The target is the bacterial ribonuclease VapC.

Target sequence: MRACTAWILDANVVSEMMRPAPEPKVARFLDGIAAEGIGFSAVTVWEVVDGIGRLDPGRRRDDLTERFQGIVDDLFEERIFDWTAADARACALILETKRRRGEPLDDHLPDAMIAGTAVSHGLRIVTRNERDFRNTGAATVNPWTQTRIAG

Starting binder sequence: GDDEERRERRLIRFYRDQLELFERFINAFEQLAALIDPEGTLQGDFDEALRRVRALLDGDFTEYDFEEFLRYFRRFIRQMRRDYRRLLDEMN

Folding the sequences together gives this model.
């Protein structure tokens, strides 16, 4: 039986989980949804790899690389979403909507690409910045502000 | 020593996996461009990006080679954002 995935992580959530002491609310939220399947897109992989690569060579960069390797290794390979033609079509519609609404496009391409994957696969986005996904058609949750009932 | 060699081999395998994802990422940009750039003005940029990533994937590469590609790819992504904004603005 193939694992199902219902959630896709934004880079800010992955970055939080790479910290030595992640915010407990975020960790608990991810634990609470883990059985539903958690993944992230190739866009998020690029954003994390790029962010680490901007650091000078040294122990901090090596530590972050190792932590990200661990996160990727803990996921099934099938939970990193490739970018598909359907994702591209969804993304193009999202970008056109943003253009018509007068929203700046320069800073939104990665968000629109993630949203395209989410819409195309019926996924919910876990992100600190729900505002960045407004008017994309993607459902979002902010784990820093979300409270889950024990149970 | 042996621990350092194992770490380096694991790191290179991880970078190779990332390059495979980046190749698919370049293909995704190309697919998006096909929807908004009917004259194919960006095709040369996609061809060069694919040539670079495939050259690394087809052989052995070092951490330096990966870092050099990453610097290139960062510029490629920045330019694609500008080009997509321009192309979308030209659509009417």
């Amino acid at each position: 039986m193939r694992a199902c995935t219902a959630w896709i992580l934004d880079a800010n959530v992955v970055s939080e989980m790479m910290r030595p002491a992640p915010e407990p609310k975020v960790a608990r939220f991810l634990d609470g949804i883990a059985a539903e399947g958690i993944g992230f897109s190739a866009v998020t992989v690029w954003e994390v790899v790029d962010g680490i690569g901007r650091l000078d060579p040294g122990r901090r960069r090596d530590d972050l690389t190792e932590r990200f390797q661990g996160i990727v290794d803990d996921l099934f390979e099938e939970r990193i979403f490739d970018w598909t033609a359907a994702d591209a079509r969804a993304c193009a519609l999202i970008l056109e909507t943003k253009r018509r609404r007068g929203e700046p496009l320069d800073d939104h391409l990665p968000d629109a690409m993630i949203a395209g994957t989410a819409v195309s696969h019926g996924l919910r986005i876990v992100t600190r910045n729900e505002r960045d996904f407004r008017n994309t058609g993607a459902a979002t949750v902010n784990p820093w502000t979300q409270t889950r009932i024990a149970g | 020593g042996d621990d350092e060699e194992r770490r380096e081999r694991r790191l290179i395998r991880f970078y190779r996996d990332q390059l495979e994802l980046f190749e698919r990422f370049i293909n995704a940009f190309e697919q998006l461009a096909a929807l908004i750039d009917p004259e194919g003005t960006l095709q040369g940029d996609f061809d060069e990006a694919l040539r670079r990533v495939r050259a690394l994937l087809d052989g052995d590469f070092t951490e330096y080679d990966f870092e050099e590609f990453l610097r290139y790819f960062r510029r490629f992504i920045r330019q694609m954002r500008r080009d997509y904004r321009r192309l979308l603005d030209e659509m009417n």

All structures and changes in binding here are computed predictions, not laboratory measurements.

With the binder substitutions A28E and R74E, predicted binding deteriorates sharply. In the starting design, A28 lies against target W83, and R74 forms a salt bridge with target D50. The variant cannot be placed reliably on the target, so its contacts are unknown. Glutamate could crowd W83 or repel D50, and either might be responsible. The start remains the working design.

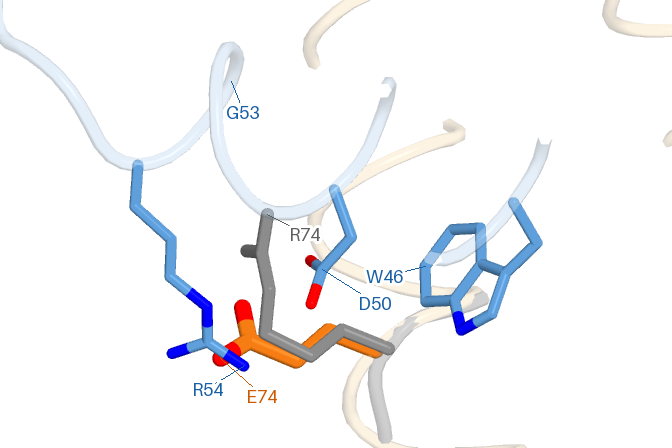
R74E overlaid on the starting pose near target D50 and R54, with the old side chain gray, the new one orange and target residues blue. Throughout, dashed lines are the polar contacts of just the one model drawn; only those that persist from model to model count as bonds in the text.

According to the structural model, F25Y with R85S greatly increases binding. Tyrosine keeps the ring's contacts with target V43, W46 and M113 and also reaches A42. Serine stays against target L105 and D106 but gives up the salt bridge to D106, which therefore seems dispensable. Fuller packing at position 25 may explain the gain, though neither substitution is tested alone. This variant becomes the working design.

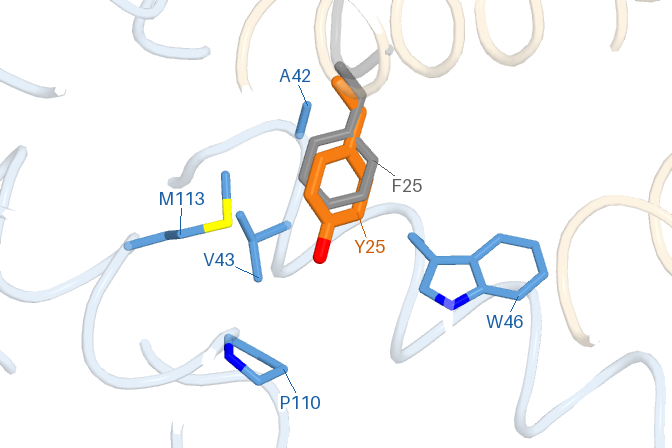
F25Y among target A42, V43, W46 and M113.

There is reason to expect that D17R with Q18V makes binding stronger. Binder D17 has no steady partner, whereas arginine forms a salt bridge with target D73. Valine touches target V49, as glutamine does. A positive charge beside an acid and a nonpolar side chain beside a valine are both plausible benefits, and both are carried forward.

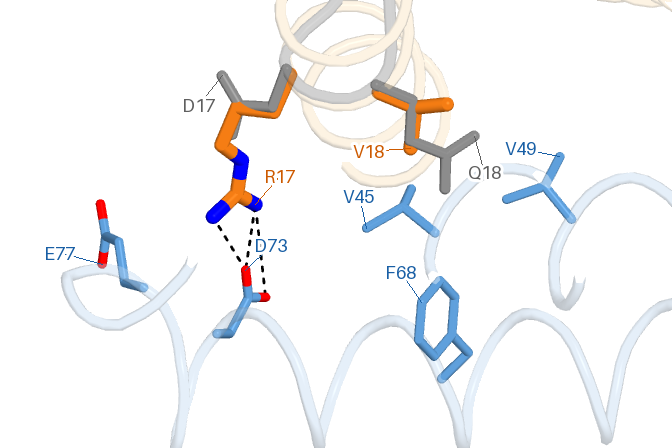
D17R and Q18V with target V49, D73 and E77.

The next change is F14L with R81V, and the predicted hold on the target is looser. Leucine retains target Q69 and V72 but loses the aromatic neighbor F68. Valine loses arginine's hydrogen bond to the backbone of target D106 and its contact with P110. Binder Y25 also parts from target A42. The shorter side chains may fill the interface less well, and neither is kept.

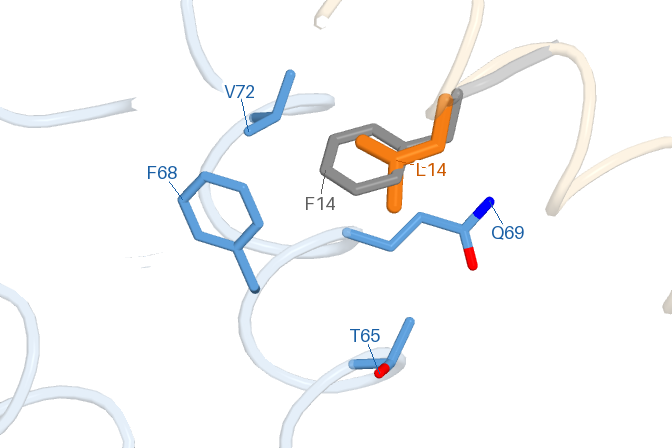
F14L beside target F68, Q69 and V72.

After R81S and Y84F, computed binding remains comparable. Serine no longer reaches target P110 but preserves the hydrogen bond to the D106 backbone, suggesting that this bond matters more than arginine's length or charge. Phenylalanine rests on target L109 just as tyrosine does, so the hydroxyl appears unnecessary. The working design is unchanged.

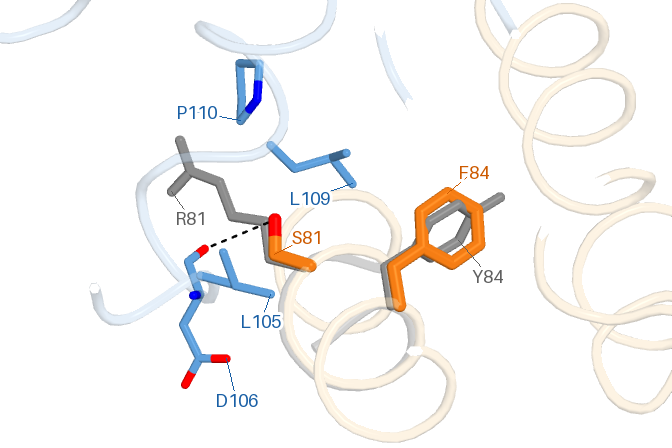
R81S and Y84F with target D106, L109 and P110.

In the model, F14W with R74M greatly decreases binding. Tryptophan meets the same target residues as phenylalanine: F68, Q69 and V72. Methionine still touches target W46 but, being neutral, cannot keep the salt bridge to D50. Binder F22 and Y25 also lose target V45 and A42, respectively. The missing charge is a likely cause, although the larger ring may disturb the fit too. The pair is discarded.

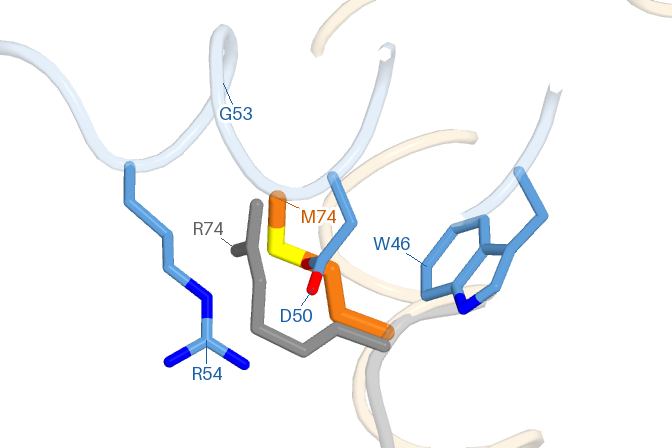
R74M among target W46, D50, G53 and R54.

F73I with Y84A can be expected to make binding much weaker. Isoleucine still contacts target W46, but without an aromatic face, and alanine hardly reaches target L109, where tyrosine makes firm contact. Binder F22 and Y25 again lose target V45 and A42. Removing these rings probably leaves the target's nonpolar surface poorly covered, and the working design retains both.

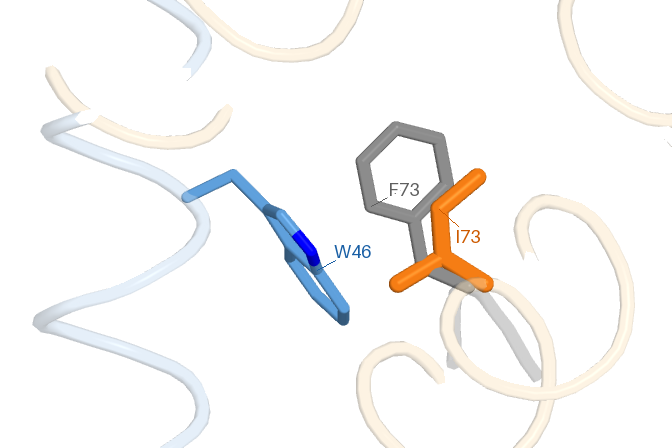
F73I next to target W46.

When the change is F22A with R81S, the modelled hold is looser. Binder F22 spans target V45, W46 and V49, while alanine makes no lasting contact. Serine keeps the hydrogen bond to the backbone of target D106 but loses L109 and P110. Since R81S is tolerated alongside Y84F, the missing ring at position 22 is the likelier cause. Neither substitution is adopted.

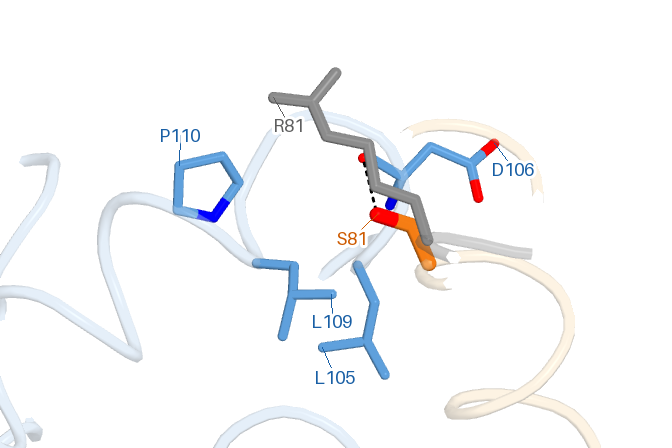
R81S near target D106, L109 and P110.

Predicted binding after A28N and F29L stays about the same. Asparagine takes alanine's place against target W83. Leucine keeps target M113 and lets go of L109, which suggests that position 29 can manage with a smaller hydrophobic side chain. The working design stays as it is.

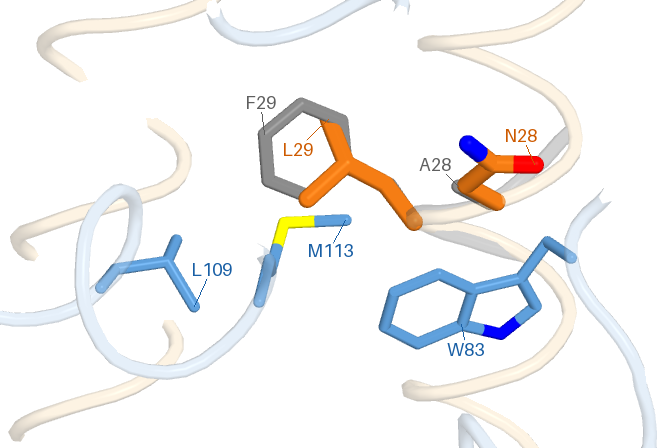
F29L and A28N with target W83, L109 and M113.

The structural model indicates that R74W with R81Y decreases binding severely. Tryptophan lies against target W46 and R54 but loses the salt bridge to D50. Tyrosine touches target L109 and P110 but loses the hydrogen bond to the D106 backbone. Binder V18, Y25 and Q31 shed contacts as well. Aromatic bulk apparently cannot replace these polar interactions, and the variant is dropped.

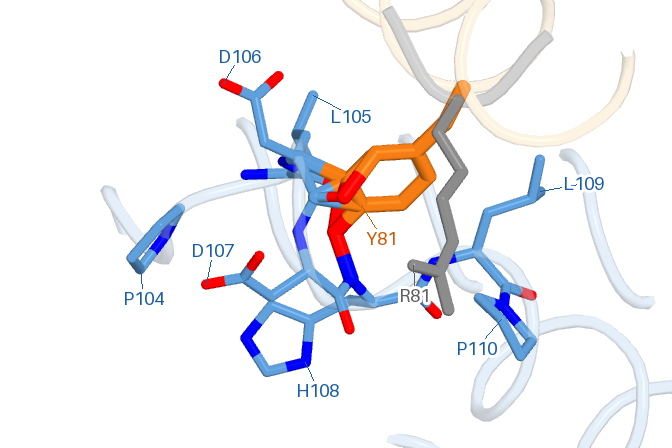
R81Y beside target D106, L109 and P110.

There is reason to expect that L35W with N92Y makes binding neither stronger nor weaker. Tryptophan adds target A92 to leucine's contacts with A88 and R89. At the binder's C terminus, tyrosine keeps target R99 and gains a hydrogen bond to E96. The contacts do not explain why these additions bring no benefit, and they are not carried forward.

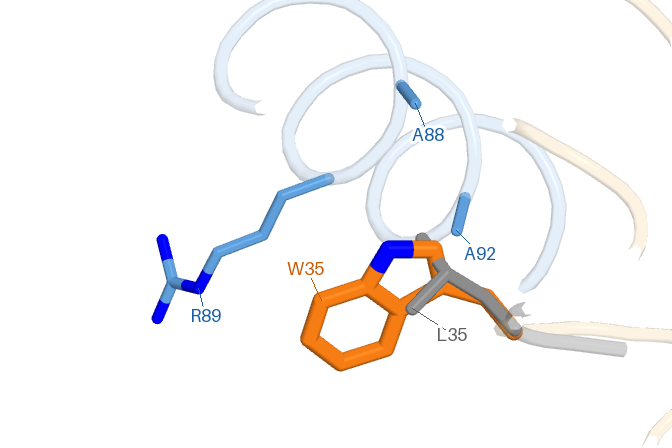
L35W with target A88, R89 and A92.

With R17E and R74K, the computed effect is a looser hold. Glutamate replaces the salt bridge to target D73 with a like charge close to that acid, though it also touches target F76. Lysine preserves the bridge to target D50 and the contact with W46. Repulsion at position 17 is thus the more probable explanation, but lysine may contribute. Both arginines stay in the working design.

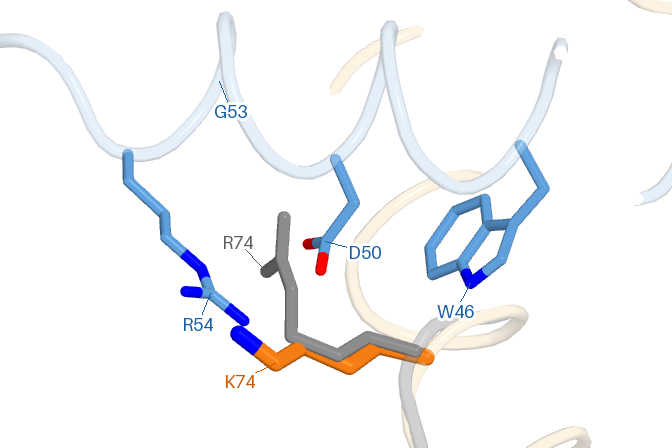
R74K near target W46, D50 and R54.

Modelled binding deteriorates after A28V and Q31F. Both positions keep their contact with target W83, while valine adds M113 and phenylalanine adds T84, A85 and A88. Binder Y25, however, loses target A42. Extra bulk here may shift the helix from a better fit elsewhere, so broader contact need not be an improvement. The variant is set aside.

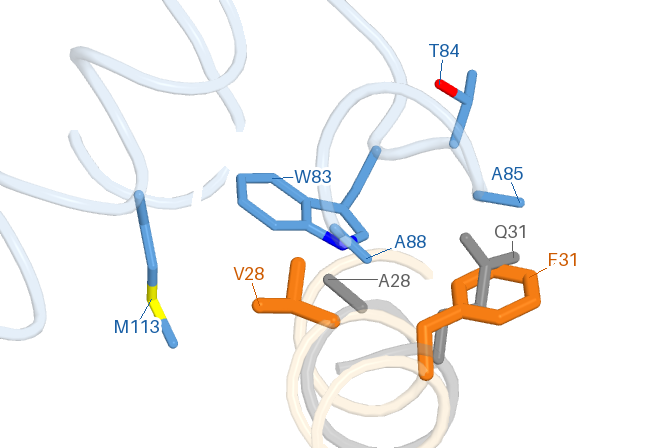
Q31F and A28V with target W83, T84, A85, A88 and M113.

According to the model, F14I with L35V leaves binding essentially unaffected. Isoleucine trades target F68 and V72 for T65 and E66 while keeping Q69, and valine trades target R89 for A92. Binder R10 gains a salt bridge to target E66, and binder L11 meets target T65. These new contacts may offset the lost ones. The working design keeps F14 and L35.

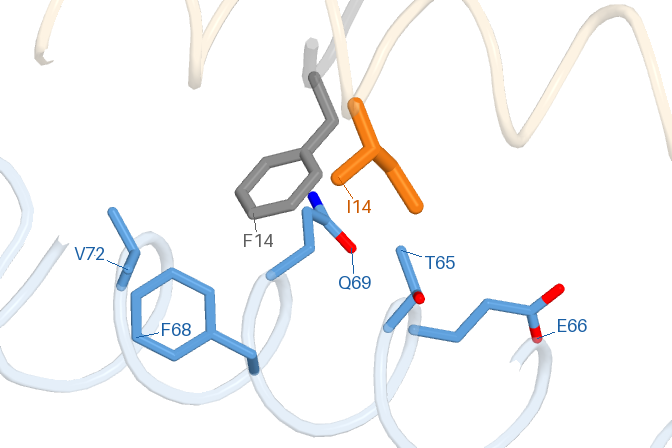
F14I among target T65, E66, F68, Q69 and V72.

L21R with S85D is expected to make binding weaker. Arginine forms salt bridges with target E77 and D82 and keeps I80, but gives up leucine's contact with V45. Aspartate touches target L105 as serine does, while binder R81 stops packing against target D106 and pairs with D107. The new bridges may not repay the lost packing, or an acid may sit poorly by this acidic loop. Neither substitution is kept.

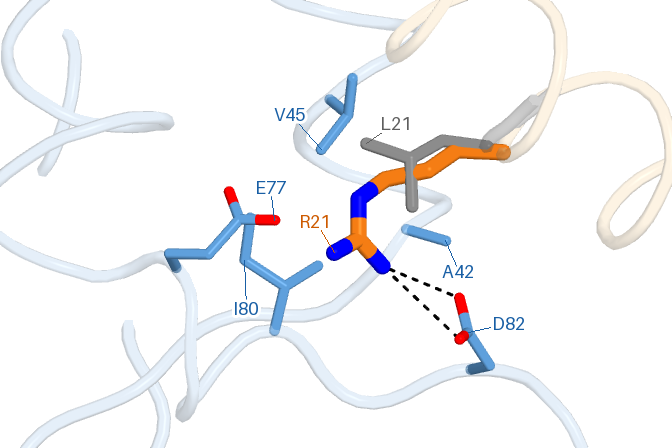
L21R with target V45, E77, I80 and D82.

For R24K with L70Q, the predicted hold is neither tighter nor looser. Lysine maintains the salt bridge to target D82, so either positive side chain seems to serve. Glutamine exchanges leucine's packing against target V49 for a hydrogen bond to its backbone and a contact with W46, apparently an even trade. The working design does not change.

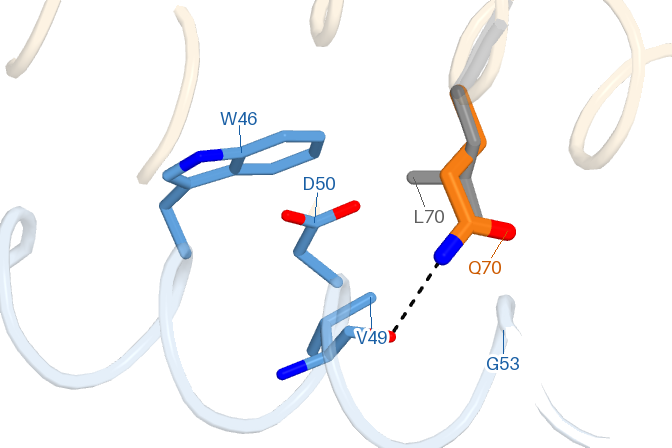
L70Q beside target W46 and V49.

Following F22M and M80F, binding is predicted to remain comparable. Methionine at position 22 keeps target W46 and swaps V45 and V49 for A42. Unlike alanine, it may be large enough to stand in for the ring. Phenylalanine at position 80 settles against target L109, which M80 only grazes, while binder Y84 moves from target L109 to L95. This rearrangement is not adopted.

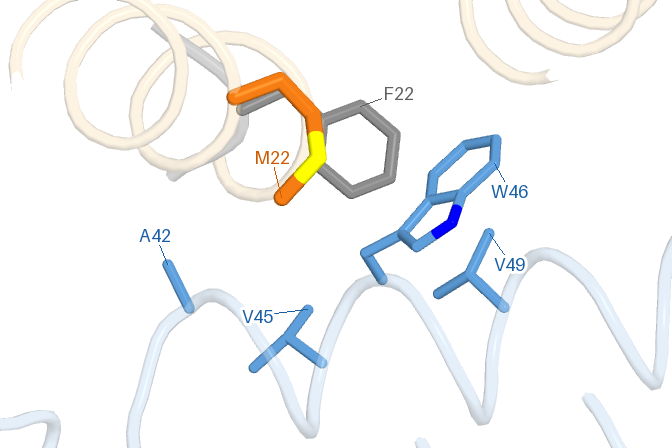
F22M among target A42, V45, W46 and V49.

According to the structural model, F29L with L70R increases binding. Where L70 touches only target V49, arginine also lies along W46 and G53, forms a salt bridge with D50 and donates a hydrogen bond to the G53 backbone. Leucine at position 29 again keeps target M113 and loses L109. Because F29L changes little alongside A28N, L70R is the probable source of the gain, though it is not tested alone. Both enter the working design.

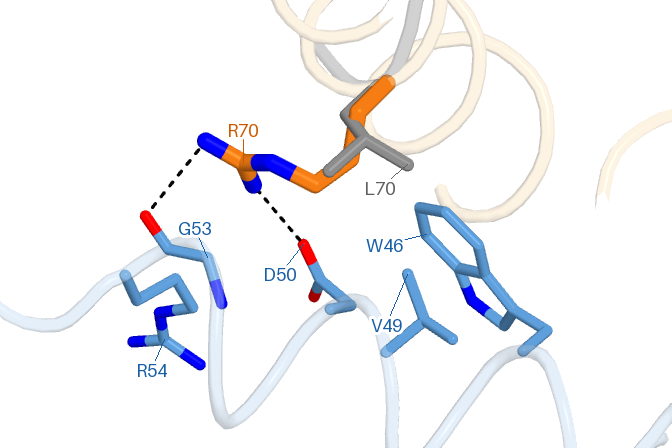
L70R with target W46, V49, D50 and G53.

This variant is the best of the series, with predicted binding far better than the start's and a confidently modelled interface. It carries D17R, Q18V, F25Y, F29L, L70R and R85S.

Final binder sequence: GDDEERRERRLIRFYRRVLELFERYINALEQLAALIDPEGTLQGDFDEALRRVRALLDGDFTEYDFEEFRRYFRRFIRQMRRDYSRLLDEMN

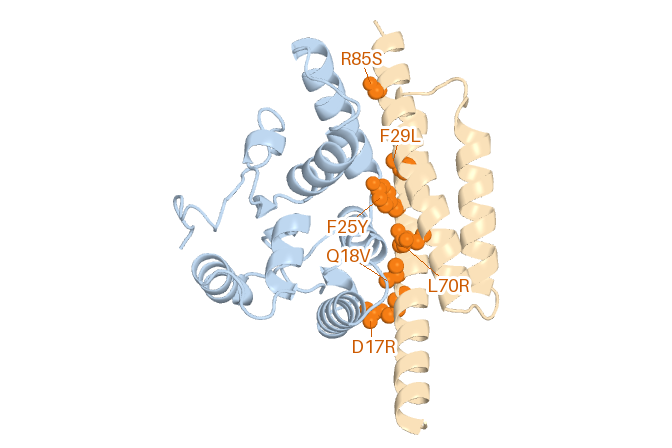
The whole final complex, with the target pale blue, the binder pale orange and the side chains that differ from the start as orange spheres.

Against VapC, the predictions favor a binder whose first and third helices cover the nonpolar surface around target W46. Binder F22, Y25, F73 and I77 supply the large hydrophobic side chains there, with methionine apparently tolerated at 22. The contact between binder Y25 and target A42 disappears in most variants predicted to bind less well, so it may signal a good fit. Further out, the favored choices are leucine at 21 against target V45 and I80, an aromatic ring at 84 against target L109, and phenylalanine at 14 against target F68, although isoleucine seems workable with shifted contacts.

Around this core, the predictions favor positive side chains facing the target's acids: binder 17 toward D73 and E77, 24 toward D82, and 70 and 74 toward D50. Position 81 does best with arginine or serine, which can hydrogen bond to the backbone of target D106, although the final model shows only packing there. Positions 29 and 35 accept hydrophobic side chains of different sizes.

Since every variant pairs substitutions, the cautions are inferences. The predictions disfavor removing the positive charge at 74, placing an acid at 17, cutting 22 or 84 down to alanine, adding hydrophobic bulk at 28 and 31 together, and combining arginine at 21 with aspartate at 85.